The target is peptidase M23 from Flavobacterium.

Target sequence: MKKSILLSAVALCFSLSFSSCKNNEEKLKDAQKDMIQAQKKLIKAESESMREYDNFRMKISKKITDNELAIADLKIKAIDGTMSQKQKFNAQVEKLEIKNMELKQTLDAYGTYNADTWDAFKKDIDARTAALEKDFEAINRK

Starting nanobody binder, numbered sequentially along the chain: QVQLVETGGGLVQPGGSLRLSCTASGFTFSSKQMTWYRQAPGKQRELVAVILPDPRIKNYTDSVRGRFTISRDNTKNMVYLQMNSLKPEDTAVYYCNVYNNDSWGQGTQVTVSS

Modelled complex:
């Protein structure tokens, strides 16, 4: 709130009755308080959302790295077997690798926190991560 | 059924430019992430660029960053790849796809050779 508005309210108090002047000044001070309190609540909510975003990003980045290691192990396993079995297995491993690389690039593309898109983005990434986890379970089933 | 048609490939000299186009159908294009991939002979298919439903949110693999630009037109169901400063290493068949689709288009051949 501008200082000139506050000074104008004080100046108006001098031109009015004493009790009317106090009421106007009190209303202005209350409005300033409400505005400051609303600003503090907004800043706190934004800070909490950014912390949630950072934690989520760290969690997904770890899963991406764990998947990269699992893919490396699967590529070693793909050395054994018949030609037909090797070809089918290699295709499945390539599919996992492409999905994991796409997840990584999508996470990186999102960049900084955006309140308008965050809920939809998180839901999408959680769904992709869960689906990819099931794909790893399926390829490891014997 | 998802259908993807890639066009715009060709033969170009090193340092040249090409613009690839992808026409997509059979899904709600404007709500889906689109991705360009490429596959060089004897290599695995690799990711080149991604673009989210918000076309300002995009990313590239390191080898093309600063040279390639992905964009999309949600009214035409098209995604584009502007390729500048092309190198022989960029020689590949280029494919577009929507996330989690196992079917591929025919792709478009890009050949960078002197």
């Amino acid at each position: 709130m501008k200082k000139s508005i506050l000074l104008s309210a004080v100046a108006l108090c001098f031109s009015l009755s004493f009790s009317s002047c106090k009421n106007n000044e009190e209303k202005l001070k209350d409005a300033q308080k409400d505005m400051i309190q609303a600003q503090k609540k907004l800043i706190k909510a934004e800070s909490e959302s950014m912390r949630e975003y950072d934690n989520f990003r760290m969690k997904i980045s770890k899963k991406i790295t764990d998947n990269e290691l699992a893919i490396a192990d699967l590529k070693i396993k793909a050395i054994d077997g018949t030609m037909s079995q090797k070809q089918k297995f290699n295709a499945q491993v390539e599919k996992l690798e492409i999905k994991n690389m796409e997840l990584k690039q999508t996470l990186d593309a999102y960049g900084t926190y955006n309140a308008d898109t965050w809920d939809a983005f998180k839901k999408d990434i959680d769904a992709r991560t869960a689906a990819l986890e099931k794909d790893f379970e399926a390829i490891n089933r014997k | 059924q998802v259908q993807l048609v890639e066009t715009g490939g060709g033969l170009v000299q090193p340092g040249g430019s090409l613009r690839l186009s992808c026409t997509a159908s059979g899904f709600t294009f404007s709500s889906k992430q689109m991705t360009w991939y490429r596959q060089a002979p004897g290599k695995q298919r690799e990711l080149v660029a991604v673009i989210l439903p918000d076309p300002r949110i995009k990313n590239y693999t390191d080898s093309v960053r600063g040279r390639f630009t992905i964009s999309r037109d949600n009214t035409k169901n098209m995604v584009y790849l502007q390729m500048n400063s092309l190198k022989p290493e960029d020689t590949a068949v280029y494919y577009c796809n929507v996330y989690n689709n196992d079917s591929w288009g025919q792709g478009t051949q890009v050949t960078v050779s002197s």

Every structure and every effect on binding described here is a computational judgment of a modelled interface, not a measurement.

What happens when the binder's CDR3 loop takes the edit Asn100 to Leu?

Prediction: The mutant underperforms the starting design in silico. Asn100 hydrogen-bonds to the target's Lys99, which a leucine side chain cannot do. The mutant has no reliable placement, so we can only infer that leucine gives up this bond without earning anything in return.

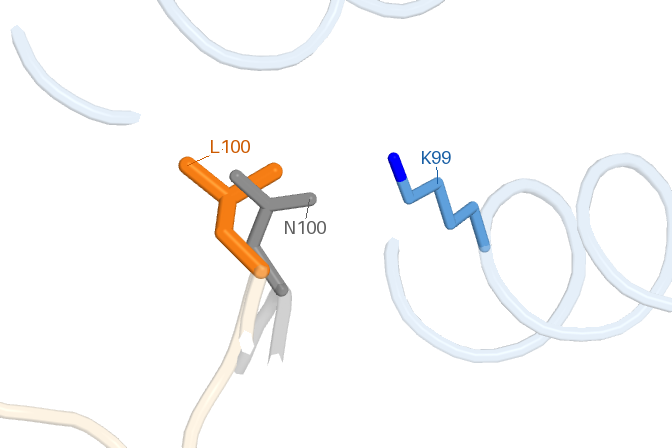
Asn100 to Leu beside target Lys99, with the old side chain gray, the new one orange and the target blue. Only one of the repeated predictions is pictured each time, with dashes for its possible hydrogen bonds; a bond that most other predictions lack is treated as absent in the text.

How does CDR2 respond to Leu52 to Phe together with Asn59 to His?

Prediction: Computed binding is far weaker than for the current lead, still the starting design. Leu52 rests against target Thr106 and Phe121, while Asn59 hydrogen-bonds to the side chain and backbone of target Gln105 and touches Ala109. The larger rings may crowd this patch, but the mutant's position is uncertain and neither edit is tested alone.

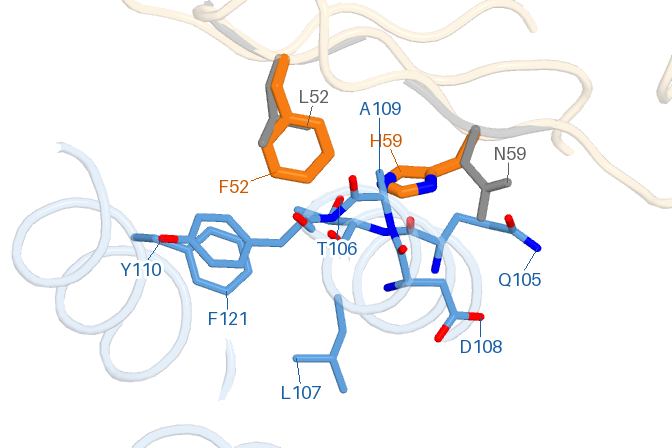
Leu52 to Phe and Asn59 to His, overlaid on the earlier pose near target Gln105, Thr106, Ala109 and Phe121.

What about Asn100 to Asp with Asn101 to Ser, both in CDR3?

Prediction: Computed binding is essentially unchanged, and neither edit is kept. Asp100 turns the hydrogen bond with target Lys99 into a salt bridge, while binder residue 101 makes no lasting contact in either form. A charge pair need not bring a gain, perhaps because both partners must shed water to form it.

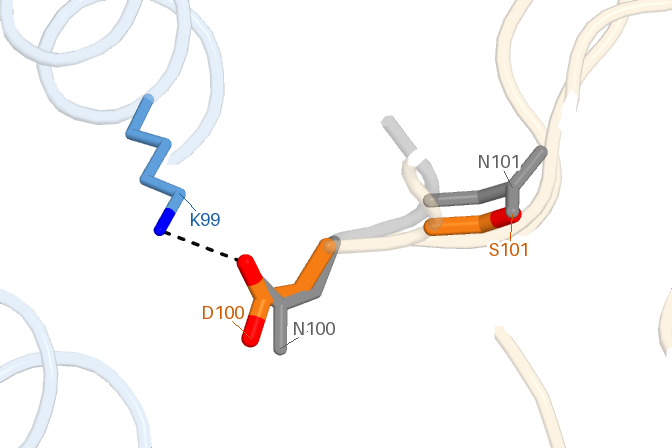
Asn100 to Asp and Asn101 to Ser, with target Lys99.

Suppose Asn100 to Asp is paired with Asn59 to Gln instead?

Prediction: The calculation strongly disfavors this mutant. Glutamine retains the amide that Asn59 offers to target Gln105 but carries it one carbon farther out, which may spoil the geometry. With no dependable model of the complex, we cannot tell whether Asp100 still reaches target Lys99.

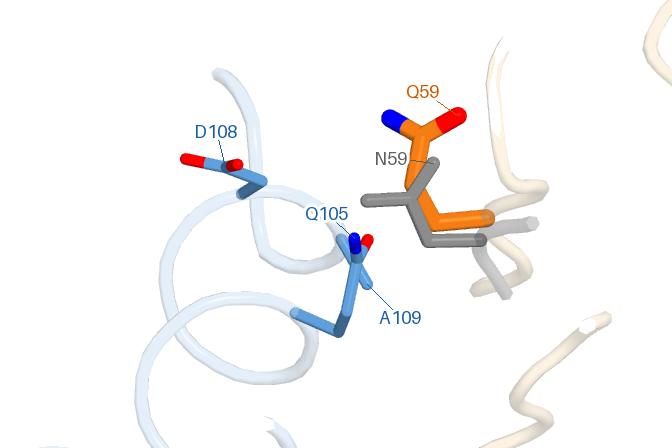
Asn59 to Gln near target Gln105, Asp108 and Ala109.

What follows from Thr35 to Val in CDR1, combined with Asn100 to Tyr?

Prediction: Modelled binding is much weaker, and the binder's placement becomes unclear. Valine is about the size of threonine but lacks the hydroxyl that bonds to target Glu102. Tyrosine replaces the amide that meets target Lys99 with a large ring. Either change could be responsible.

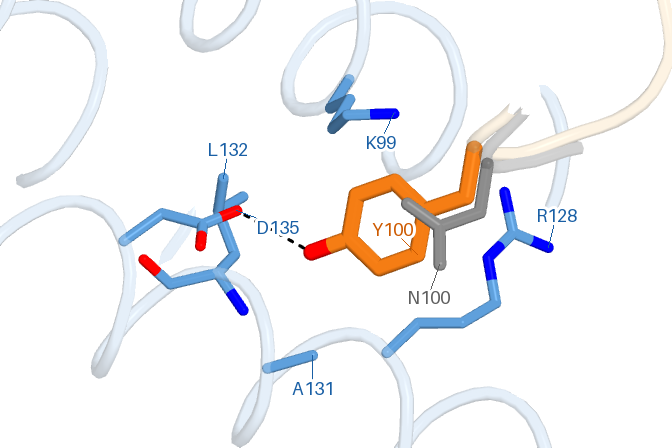
Asn100 to Tyr among target Lys99, Arg128 and Ala131.

How does Asn59 to Tyr fare on its own?

Prediction: It underperforms the current lead by a wide margin in silico. Here the loss belongs to one position. No trustworthy pose emerges, but a bulky phenol probably cannot reproduce the way a short amide engages both the backbone and side chain of target Gln105.

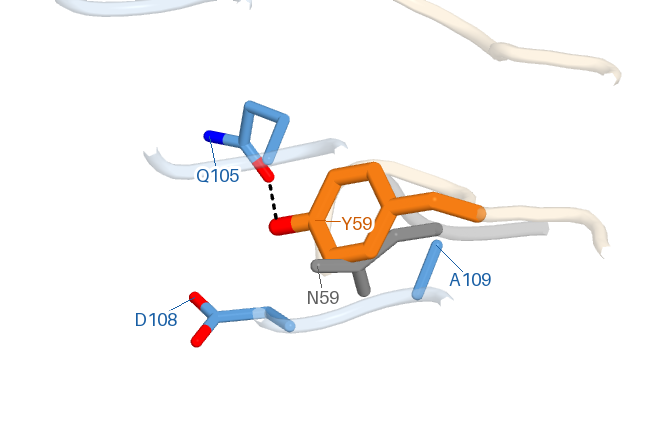
Asn59 to Tyr beside target Gln105, Asp108 and Ala109.

What do you expect from Thr35 to Gly plus Tyr99 to Arg in CDR3?

Prediction: The pair is heavily disfavored by the calculation, which finds no settled arrangement. Glycine removes the side chain that bonds to target Glu102. Tyr99 lies against target Glu102 and Arg128, so an arginine there might attract the first while repelling the second, and it gives up the ring's packing surface.

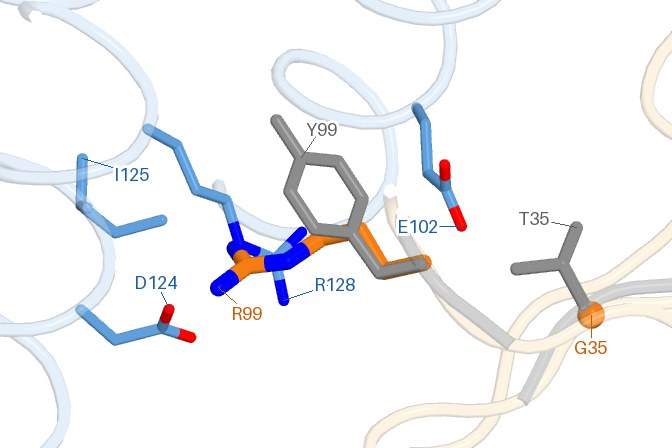
Tyr99 to Arg and Thr35 to Gly, superimposed on the earlier pose near target Glu102 and Arg128.

And the single CDR1 edit Gln33 to Arg?

Prediction: Binding is expected to be far weaker. Gln33 sits against target Thr106 and hydrogen-bonds to both it and Arg128. Glutamine can donate and accept hydrogen bonds, whereas arginine's side chain only donates and would bring a positive charge near target Arg128. That mismatch is a plausible cause, though the new contacts are unresolved.

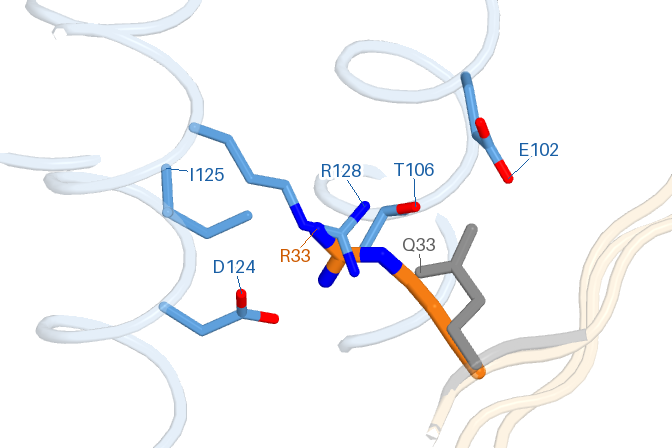
Gln33 to Arg, laid onto the earlier pose with target Glu102, Thr106 and Arg128.

What if the binder gains two positive charges, through Thr35 to Arg and Asn100 to Lys?

Prediction: The mutant falls far behind the current lead in silico. Arginine might seem a natural partner for target Glu102, but little Thr35 already reaches that residue, so there may be no room. Lys100 would also put a like charge near target Lys99. The model is too uncertain to confirm either explanation.

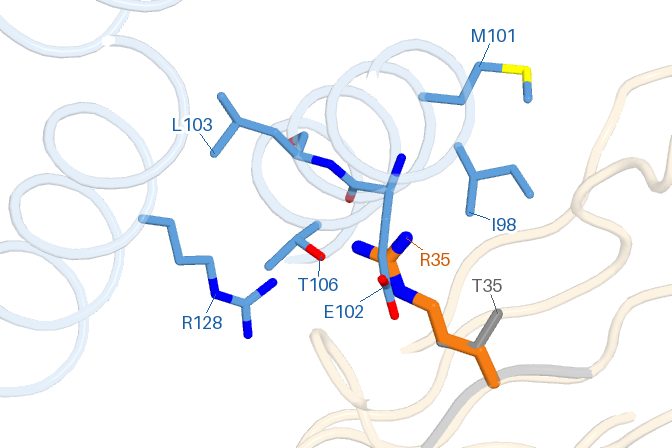
Thr35 to Arg, placed on the earlier pose among target Ile98, Glu102 and Arg128.

Where do Val50 to Arg in CDR2 and Asp102 to Ser in CDR3 take us?

Prediction: Computed binding weakens sharply, with no convincing fit to the target. Val50 provides compact packing against target Gln105, where a long charged chain may be hard to accommodate. The binder's Asp102 forms a salt bridge with target Lys95, which neutral serine cannot preserve. Their shares of the loss are unknown.

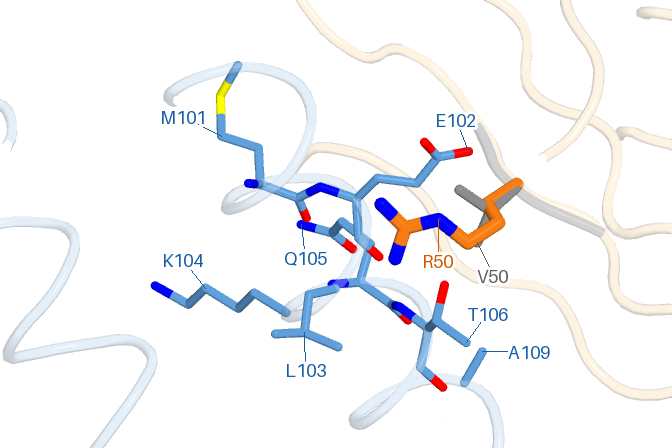
Val50 to Arg, overlaid on the earlier pose near target Glu102, Gln105 and Thr106.

How about Thr35 to Glu alongside Tyr99 to Gln?

Prediction: The calculation disfavors this mutant by a large margin. Both original residues contact target Glu102. Glu35 would confront that acid with another acid, while Gln99 offers less flat surface to it and to target Arg128. These are chemical inferences, since the mutant cannot be placed with confidence.

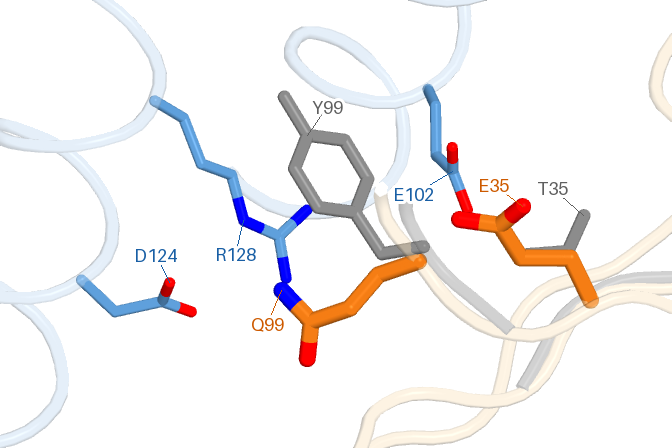
Tyr99 to Gln and Thr35 to Glu, set on the earlier pose with target Glu102, Asp124 and Arg128.

What comes of moving a negative charge along CDR3, with Tyr99 to Asp and Asp102 to Asn?

Prediction: Modelled binding is far weaker, and the pose is in doubt. Asp99 could in principle pair with target Arg128, but it lacks the ring and would lie near the negative target Glu102. Meanwhile, the binder's Asn102 keeps aspartate's shape without the charge that pairs with target Lys95.

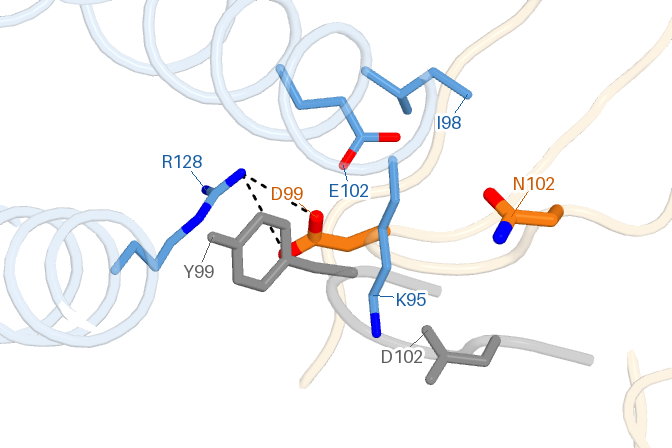
Tyr99 to Asp and Asp102 to Asn, with target Lys95, Ile98, Glu102 and Arg128.

What about the longer acid, Tyr99 to Glu, with Lys58 to Thr in CDR2?

Prediction: This mutant greatly underperforms in silico and has no well-defined placement. Lys58 only grazes target Ala109, so suspicion falls on losing the tyrosine that lies against target Glu102 and Arg128. Each Tyr99 replacement so far comes with a second edit, however, so the case is circumstantial.

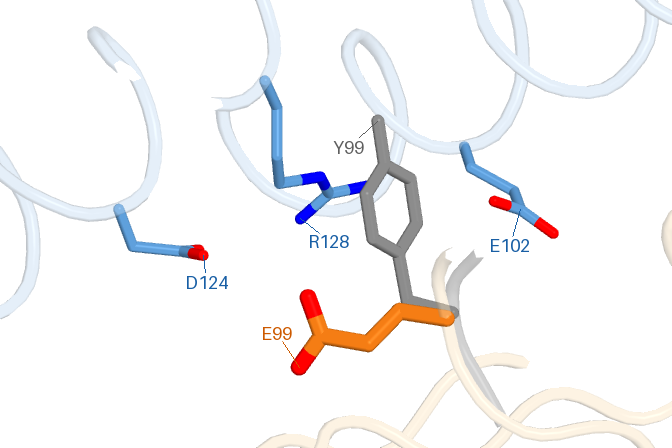
Tyr99 to Glu near target Glu102, Asp124 and Arg128.

What does Asn59 to Gln do by itself?

Prediction: Computed binding is weaker, though the drop is smaller than when Asp100 accompanies it. The new contacts cannot be read reliably. Since the amide is the same and only its reach changes, the hydrogen bonds to target Gln105 appear to depend on side-chain length.

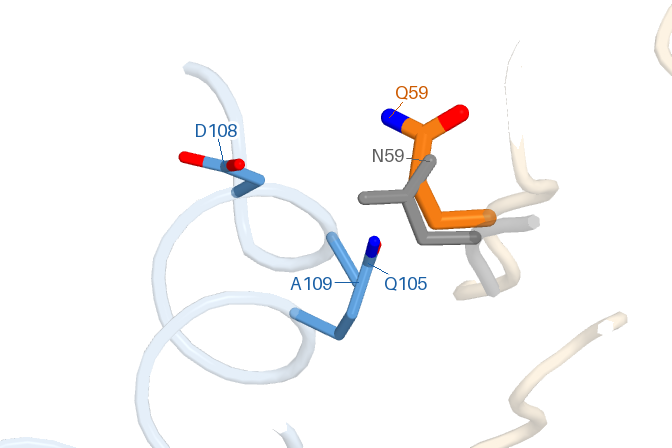
Asn59 to Gln with target Gln105, Asp108 and Ala109.

What happens with Ile57 to Gln in CDR2, joined by Asn100 to Asp?

Prediction: Computed binding is far stronger, and this mutant becomes the current lead, carrying both edits forward. Ile57 simply leans on target Ala109, whereas Gln57 lies against target Tyr110 and hydrogen-bonds to its backbone, something isoleucine's side chain cannot do. Nearby, the binder's Leu52 gains packing with target Ala109 and Tyr110 and loses it with Thr106.

Asp100 only brushes target Lys99 here, and it brings no gain in its earlier pairings. That points toward Gln57 and the rearranged CDR2 contacts as the source of the improvement, although no mutant isolates that edit.

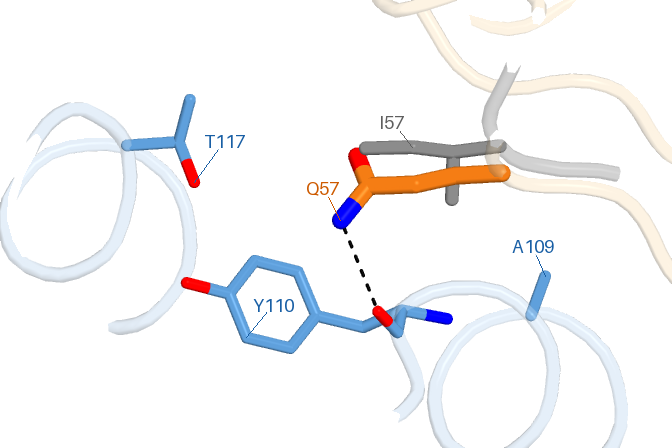
Ile57 to Gln beside target Ala109, Tyr110 and Thr117.

Starting from this lead, what is the effect of Gln33 to Leu with Gln57 to Phe?

Prediction: The mutant is strongly disfavored by the calculation. In the current lead, Gln33 hydrogen-bonds to target Glu102, Thr106 and Arg128, and Gln57 to the backbone of target Tyr110. Neither hydrophobic side chain can make such bonds. No clear pose results, and the added nonpolar surface apparently fails to compensate.

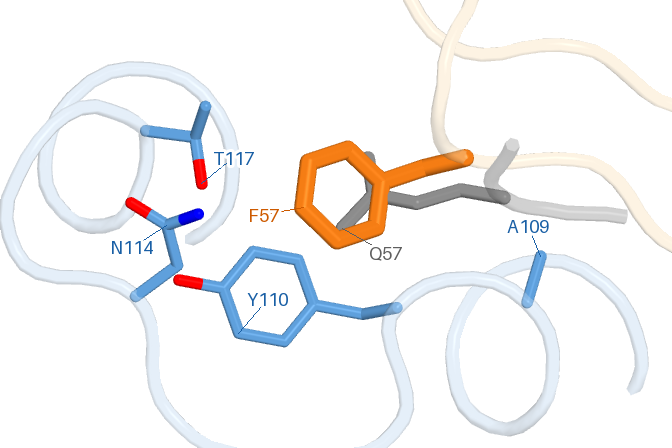
Gln57 to Phe among target Ala109, Tyr110, Asn114 and Thr117.

How do Lys32 to Phe in CDR1 and Gln57 to Gly compare with the current lead?

Prediction: Together they underperform it severely in silico, leaving the binder's position unresolved. Glycine removes the side chain that engages target Tyr110 and may loosen CDR2. Lys32 has no consistent target contact, so the interface does not explain any part that Phe32 may play.

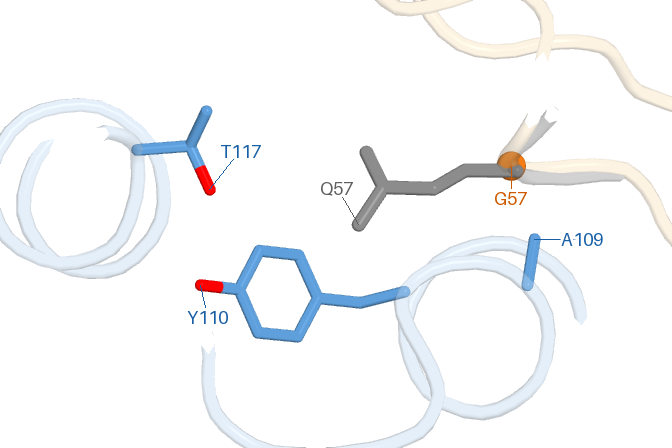
Gln57 to Gly, superimposed on the earlier pose with target Ala109, Tyr110 and Thr117.

And what of Asp100 to Phe, alone in CDR3?

Prediction: It outperforms the current lead in silico, and the edit is kept. Asp100 has only a glancing contact with target Lys99, while Phe100 settles against target Arg128. Aromatic rings suit arginine's flat, positively charged end group, which may explain why phenylalanine helps where leucine does not, though the two are tested in different backgrounds. The binder's Thr35 also gains packing with target Glu102, and its Leu52 recovers contact with target Thr106.

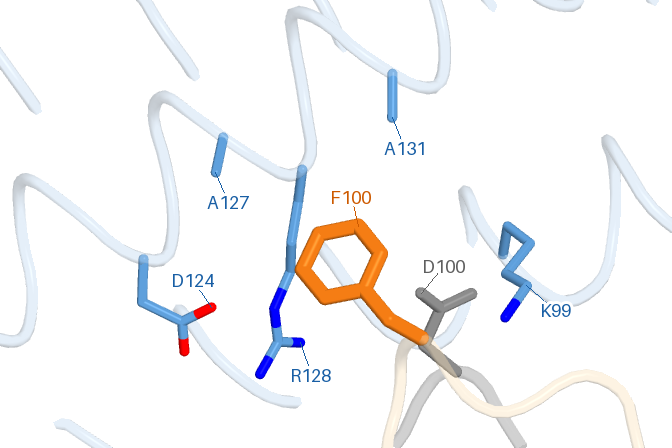
Asp100 to Phe near target Lys99, Ala127, Arg128 and Ala131.

That mutant is the best design overall, with far stronger predicted binding than the start. It differs by Ile57 to Gln and Asn100 to Phe, the latter reached by way of aspartate.

Final sequence: QVQLVETGGGLVQPGGSLRLSCTASGFTFSSKQMTWYRQAPGKQRELVAVILPDPRQKNYTDSVRGRFTISRDNTKNMVYLQMNSLKPEDTAVYYCNVYFNDSWGQGTQVTVSS

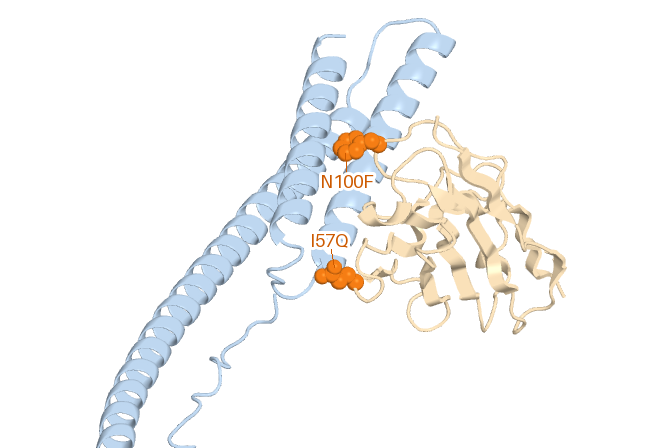
The final complex, with the target pale blue, the binder pale orange, and the binder's Gln57 and Phe100 as orange spheres.

So what does this target want from a binder? The predictions favor neutral polar side chains of the right length along its helical surface. The binder's Gln33, Thr35 and framework Tyr37 all hydrogen-bond to target Glu102, with Gln33 also reaching target Thr106 and Arg128. In CDR2, the favored pattern is a short amide at 59 for target Gln105 and a longer one at 57 for the backbone of target Tyr110.

Around those bonds, the favored design uses aliphatic packing: binder Leu47 and Val50 against target Gln105, and Leu52 against the target patch of Thr106, Ala109, Tyr110 and Phe121. Aromatic rings at binder positions 99 and 100 meet target Arg128. At one end of the site, binder Asp102 pairs with target Lys95, and framework Gln44 bonds to target Glu94. The framework contacts are modelled but never tested by an edit.

Single edits argue against arginine at binder position 33, glutamine or tyrosine at 59, and leucine at 100. With less certainty, because the edits come in pairs, the predictions also discourage placing charges at 35, 50 or 99, stripping the polar groups from 33, 35 or 57, and neutralizing the binder's Asp102. Although this target surface is rich in charged residues, the calculation favors well-placed hydrogen bonds and aromatic packing over added charge.